Antibody Fv variants against prophage pi2 protein 40

The starting design was an antibody Fv modelled against prophage pi2 protein 40, or possibly one domain of it. All structures and outcomes here were computed, so experiments might show different effects on binding.

Target: MLKKVINVGGKEVAFRSSATVPRLYRAKFKRDIFKDLAKLESSYKGSKEEGEEFAIDDLEIFENVAYIMAYHADNTIPDNIDDWLDQFEMFSIYEVLPEILALWGTNLITDIDSKKNLKKVAGR

Starting design: VH: QVQLQQSGGGLVQPGGSMKIFCAASGFTFSKSYLDWVRQSPEKGLEWVAEIDFGADGSETYYAESVKGRFTITRDDSKSRMSLQMNSLRAEDTGIYYCSGGPPQMGYWGQGTTVTVSS VL: DIQLTQTPLSLPVSLGDQASISCRSSQSILNKYSSLFIHWYLQKPGQSPKLLIYKASERFSGVPDRFSGSGSGTDFTLKISSVEAEDLGVYFCSQDLEKATFGGGTKLEIK

This is the structural model for those sequences.
């Protein structure tokens, strides 16, 4: 049970990670959240270090993860992900990608940038 | 119109068991956290249990005072939740409220009295 | 667990008075943004608690605008601008940052 508030473009947004989130993600998007997060983190590093552009699919992965976590923390947000995203100034939600990745934890995502062994993630 | 209708309760001896129920309408049950909160003169309002939503194997959370003795469950097809209470003690006596929403713990049932006494 | 301390325990008022109720949380795990997890309830005699204010300042559906909430960090306040007879009862604050906890209550009663 991990709740945190992140400032998104001047708005305070609550996020929650729980063991149920991966199942909801799979049910809603028919995808594995951990594989998607690993892909997203790899794309983020490529963008920062080598000037590569984010693919549209990578942005959608982030949007889906962020929305599910926000809904788990606050079920009063819009039921439609597009309506929820429209509450933020253009691109401001993507500025908090590192903080969202960090909420998934120290064991899988946060440590990728810290010289921890990346074989669990990078072997894809 | 949101409604949480509770049932069950009553007198039970120490060491006994009881199951109480809550039926909900007027909100999307399958997208709501569900909680039990109890009230007694000695401790006031005391959160008891919470169950997450959205899948088989929803995560559950318990107050330390009831962990291992109480089990919260939900049945989304019937918009109903329950609390199984085992190994009951005198200090479990109180009025039990179910709650849900949006927001979480936004709407509360009418209360069900559980009395644990010999 | 996060403890919530309410003051006063009893608040005698005359109808039409302004009322102010305080809720203070232990500082060990709350931060600047904890206001999103502070909520207020009213329990009228013989009734279950009813949500008044959530996220420290948001009025729940049907709650009159004479109720307002504010605060941040560890200190939160519920204000009633002009007390009416239907406002009498016990007020509770709560937090749900982690496992939910409730304040001990503040009884609003007629002088």

Numbering runs sequentially along each chain. Binder residues carry VH or VL, and all others belong to the target.

VH lay against the target's helices and nearby loops. VH Y33 hydrogen-bonded to R16 and H72, VH E50 formed a salt bridge with R16, and VH D52 hydrogen-bonded to S18 and T20. VH F53 rested on L24, Y71 and H72, while CDR-H3 covered N75 and T76. VL faced the strands, with CDR-L1 over K3, V5, E12 and A14. VL D96 paired with K3, and VL K55 with loop residue D74. This design was the first baseline.

With VH D52L + VH P103Q + VL D96Q, the modelled interface deteriorated sharply, and no reliable pose emerged. Leucine could not supply the hydrogen bonds from VH D52 in CDR-H2 to S18 and T20. Glutamine replaced the CDR-H3 proline lying on T76, and in CDR-L3 it removed the charge paired with K3. Any of these could have been responsible.

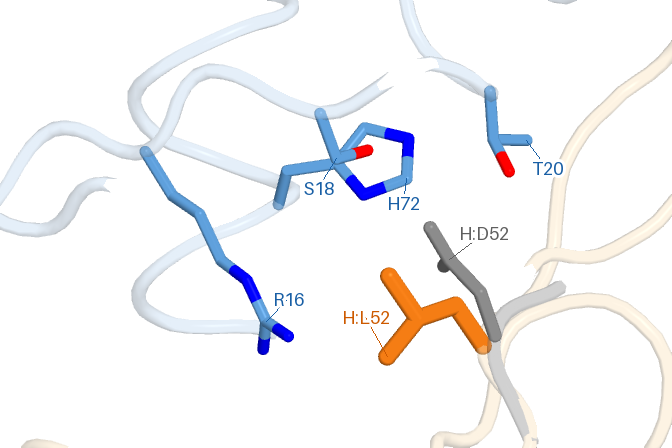
VH D52L near target R16, S18, T20 and H72, with the variant laid onto the earlier pose (old side chain gray, new orange, target residues blue). Throughout, dashed lines are the polar contacts of just the one model drawn; a bond that most other predictions lack is treated as absent in the text.

VH K31M + VL L36I + VL D96W also caused a large deterioration, leaving the placement uncertain. VH K31 in CDR-H1 had leaned on Y71, and VL L36 on V5 and E12. Putting a bulky, neutral tryptophan in place of the aspartate beside K3 looked the most disruptive change, but it was not tested alone.

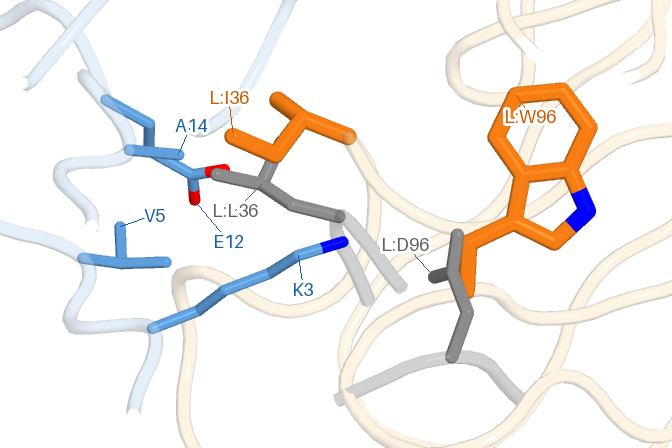
VL L36I and VL D96W with target K3, V5, E12 and A14.

For VH D52N + VL K55Y, the modelled interface was much worse and could not be placed with confidence. Asparagine kept the size and hydrogen-bonding ability of VH D52 but dropped its charge. Tyrosine could not reproduce the salt bridge to D74 made by VL K55, a CDR-L2 residue that had also hydrogen-bonded to T76.

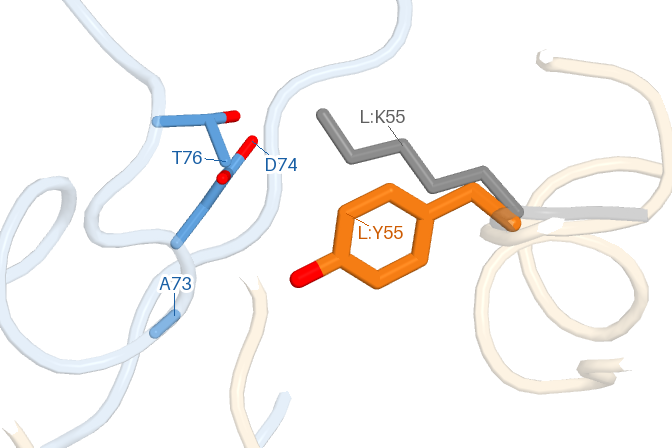
VL K55Y near target A73, D74 and T76, with the variant laid onto the earlier pose.

VH A55R + VH P102V + VL S34P improved the modelled interface and became the baseline. VH V102 covered N75 and T76 as the proline had. VH R55 gave up the alanine's contact with R23, and neither serine nor proline at VL 34 touched the target consistently. The gains were backbone hydrogen bonds elsewhere, from VH K31 to Y71, VH G101 to N75 and VL L97 to K3. The loops may therefore have settled into a better fit.

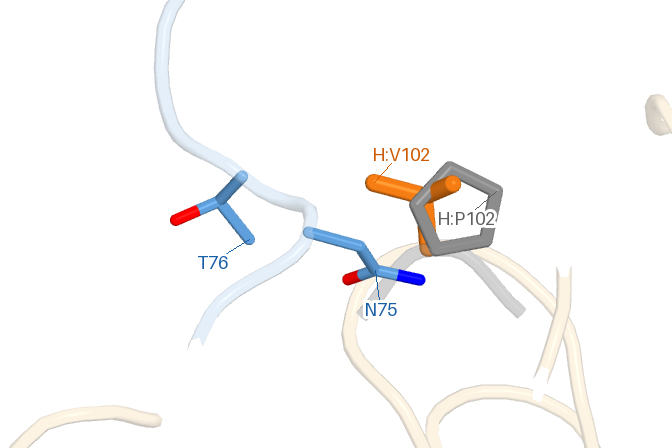
VH P102V beside target N75 and T76, with the old binder laid onto the new pose.

Under VH D52R + VH F53L + VH S58N, all in CDR-H2, the modelled interface deteriorated severely and lacked a dependable pose. Arginine put a long, positive side chain where aspartate had bonded to S18 and T20, plausibly too near R16. Leucine removed the aromatic ring lying on L24, Y71 and H72. VH S58 had only grazed T20.

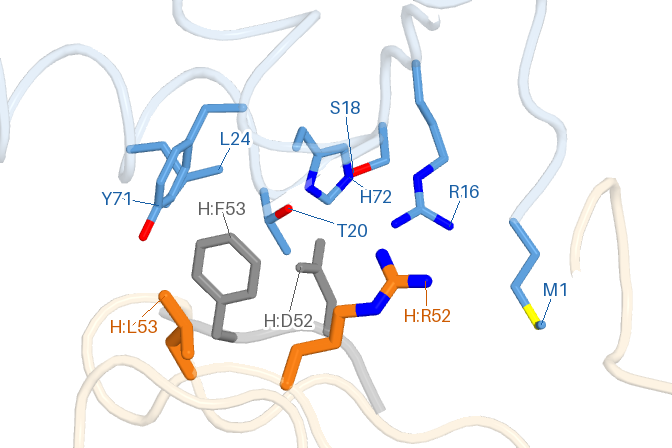
VH D52R and VH F53L among target R16, S18, T20, L24, Y71 and H72.

The variant VH R55G + VL Y33L + VL L97F brought an improvement and was carried forward. VL F97 packed against K3, where leucine had made a backbone hydrogen bond, perhaps because a flat ring suits the lysine's aliphatic stem. VH 55 and VL 33 made no lasting contact before or after, though glycine may have loosened CDR-H2. VH G57 gained a backbone hydrogen bond to R23, and VH D52 lost S18 but paired with R16. The salt bridge from VL D96 to K3 disappeared, so it was apparently dispensable.

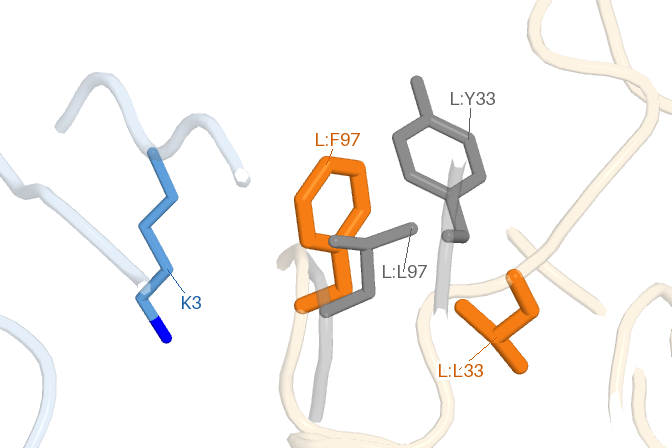
VL L97F and VL Y33L, shown with target K3.

VH K31D + VH Y33D + VH V102L made the modelled interface far worse. VH D33 formed a salt bridge with R16 but lost the tyrosine's packing and hydrogen bonds at H72. VH L102 reached N75 without covering T76, and the bond from VH G57 to R23 went. VH D31 engaged Y71 and N75 more closely than the lysine had, yet the new polar contacts seemingly did not make up for the losses.

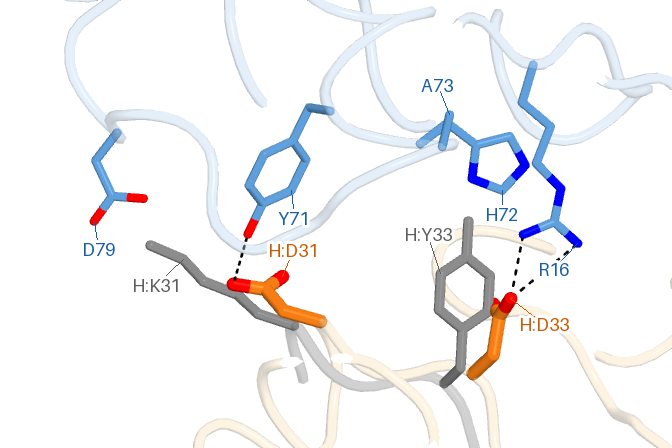
VH Y33D and VH K31D with target R16, Y71, H72, A73 and D79.

With VH F53P + VH Q104R, the modelled interface improved, giving a new baseline. Proline kept the contact with L24, let go of Y71 and may have stiffened CDR-H2. VH R104 made a backbone hydrogen bond to N75, which glutamine had only brushed, although its positive charge lay near K3 and R16. VH Y33 shifted its packing from R16 to N75, and VH D52 left R16 and packed on T20. Neither substitution could be credited separately.

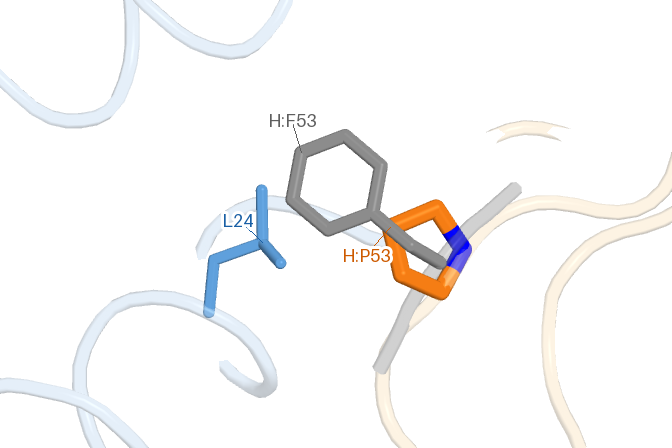
VH F53P next to target L24, with the old binder laid onto the new pose.

VH Y33F + VH D52Y + VH G57P led to a marked deterioration. Phenylalanine still lay on H72 and N75 but lacked the hydroxyl that had bonded to H72. VH Y52 engaged R16 and H72 in place of T20. The backbone bonds from VH 56 and VH 57 to R23 vanished, as did the contact of VH P53 with L24, suggesting that the larger ring or the added proline had displaced CDR-H2.

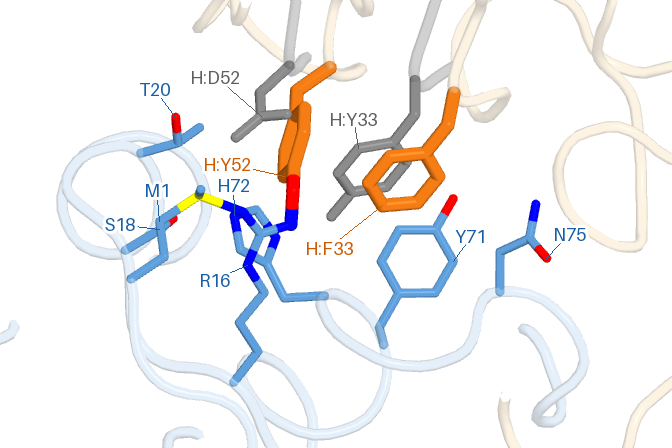
VH Y33F and VH D52Y among target R16, S18, T20, H72 and N75.

After VH P53F + VH V102P + VL F97L, which restored three starting residues, the modelled interface deteriorated greatly. VH F53 touched Y71 and N75 as well as L24, but VH D52 lost its hold on T20. VH P102 missed T76, and VL L97 scarcely reached K3. The wider reach of the phenylalanine may have come at the expense of its neighbour.

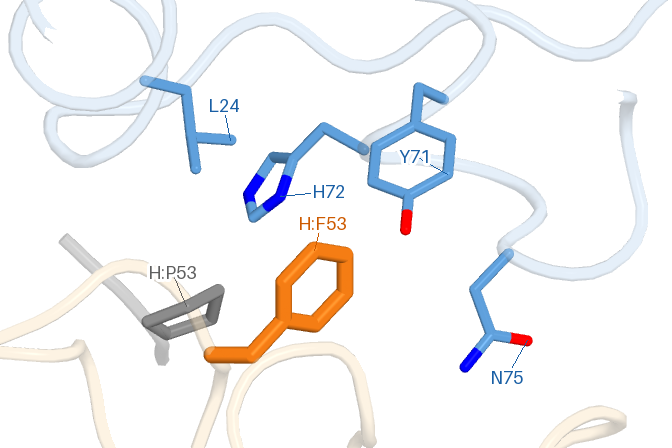
VH P53F with target L24, Y71, H72 and N75.

VH G101S + VL K55L + VL F97W produced a steep deterioration, with no trustworthy pose. Serine added a side chain where the glycine backbone had bonded to N75, and tryptophan enlarged the ring against K3. Leucine could make neither the lysine's salt bridge to D74 nor its hydrogen bond to T76. This echoed VL K55Y, though both came with other substitutions.

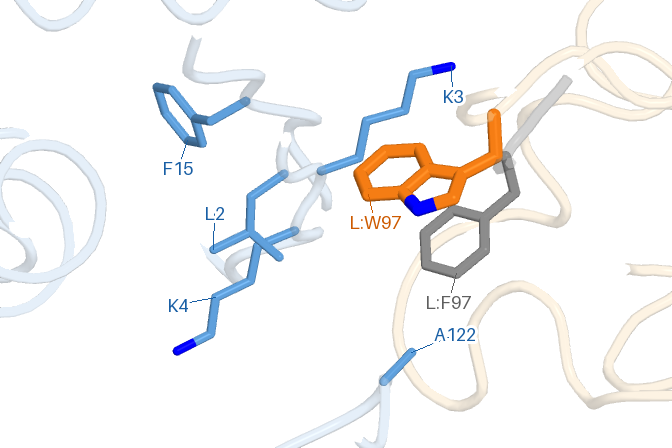
VL F97W near target L2, K3, K4 and F15, with the variant laid onto the earlier pose.

For VH P53I + VH S58N + VL F97I, the modelled interface deteriorated heavily. VH I53 reached Y71 in addition to L24, and VH K31 gained a salt bridge to D79, but VH Y33 lost its hydrogen bond and packing with H72. VL I97 hardly met K3, and VH 58 stayed at the fringe of R23. Again a larger residue at VH 53 coincided with another VH residue losing its grip.

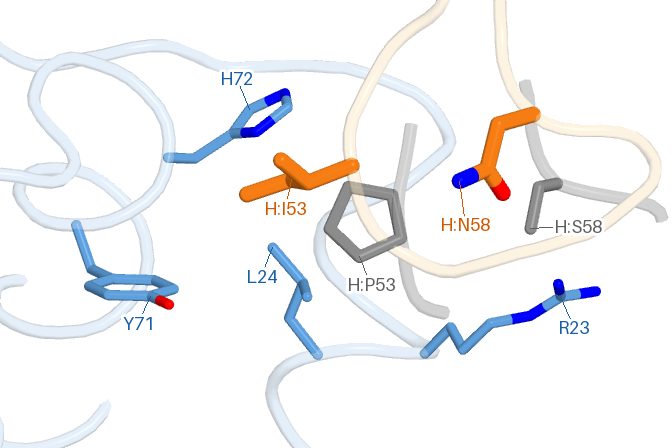
VH P53I and VH S58N with target R23, L24, Y71 and H72.

VL L36V + VL D96E + VL F97S left the modelled interface essentially unchanged, and the baseline was kept. VL V36 touched D74 instead of V5 and A14, while glutamate preserved the backbone hydrogen bond to K3. Serine gave up the ring's packing on K3 at little apparent cost. This suggested that losing VL F97 did not by itself explain the earlier deteriorations.

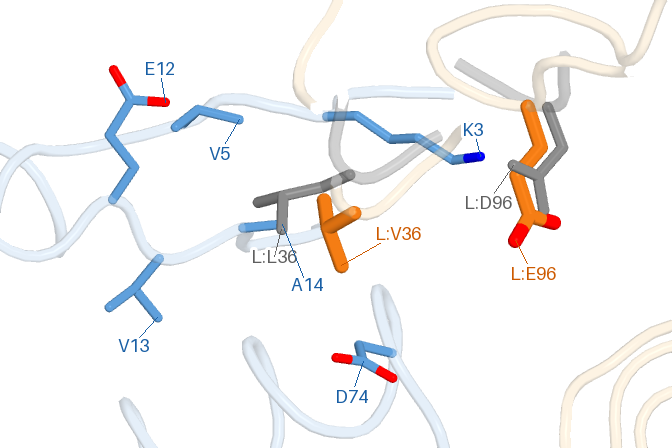
VL L36V and VL D96E with target K3, V5, E12, A14 and D74.

With VH D52N + VH G57F + VH S58G, the modelled interface held about level, so the baseline stayed. Asparagine hydrogen-bonded to T20 and packed on it just as aspartate had. VH F57 kept the backbone bond to R23, and VH G58 remained peripheral. A negative charge at VH 52 thus seemed unnecessary here, pointing to VL K55Y as the likelier problem in the earlier pair, although the baselines differed.

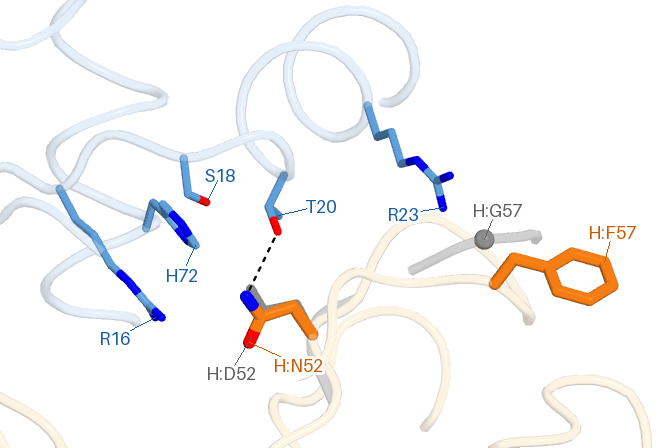
VH D52N and VH G57F with target R16, S18, T20, R23 and H72.

The best design came from the VH F53P + VH Q104R variant. It also carried VH A55G, VH P102V, VL Y33L, VL S34P and VL L97F relative to the start. Its modelled interface was far better than the starting one and was predicted with confidence.

Final design: VH: QVQLQQSGGGLVQPGGSMKIFCAASGFTFSKSYLDWVRQSPEKGLEWVAEIDPGGDGSETYYAESVKGRFTITRDDSKSRMSLQMNSLRAEDTGIYYCSGGVPRMGYWGQGTTVTVSS VL: DIQLTQTPLSLPVSLGDQASISCRSSQSILNKLPSLFIHWYLQKPGQSPKLLIYKASERFSGVPDRFSGSGSGTDFTLKISSVEAEDLGVYFCSQDFEKATFGGGTKLEIK

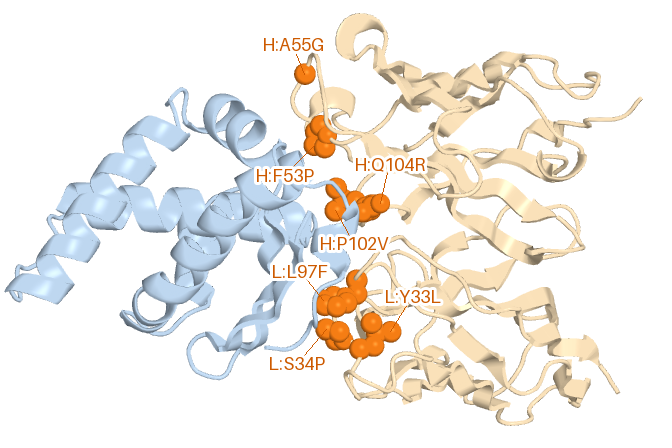
The final complex, with the target pale blue, the binder pale orange and side chains that differ from the start as orange spheres.

The predictions favor a tyrosine at VH 33 that both packs on H72 and hydrogen-bonds to it, and a small polar aspartate or asparagine at VH 52 for T20. They favor a compact proline at VH 53 against L24, a CDR-H2 backbone able to reach R23, and glycine and valine at VH 101 and VH 102 over N75 and T76. Lysine at VL 55 suits D74 and T76. The acid at VH 50 pairs with R16, though it was never varied. Near K3, either aspartate or glutamate serves at VL 96, and the ring at VL 97 appears optional.

The changes to avoid, inferred from combined substitutions, are large or hydrophobic residues at VH 52, loss of the VH 33 tyrosine or VL 55 lysine, renewed bulk at VH 53 and proline at VH 57. In these models, extra salt bridges did not rescue variants that let go of H72.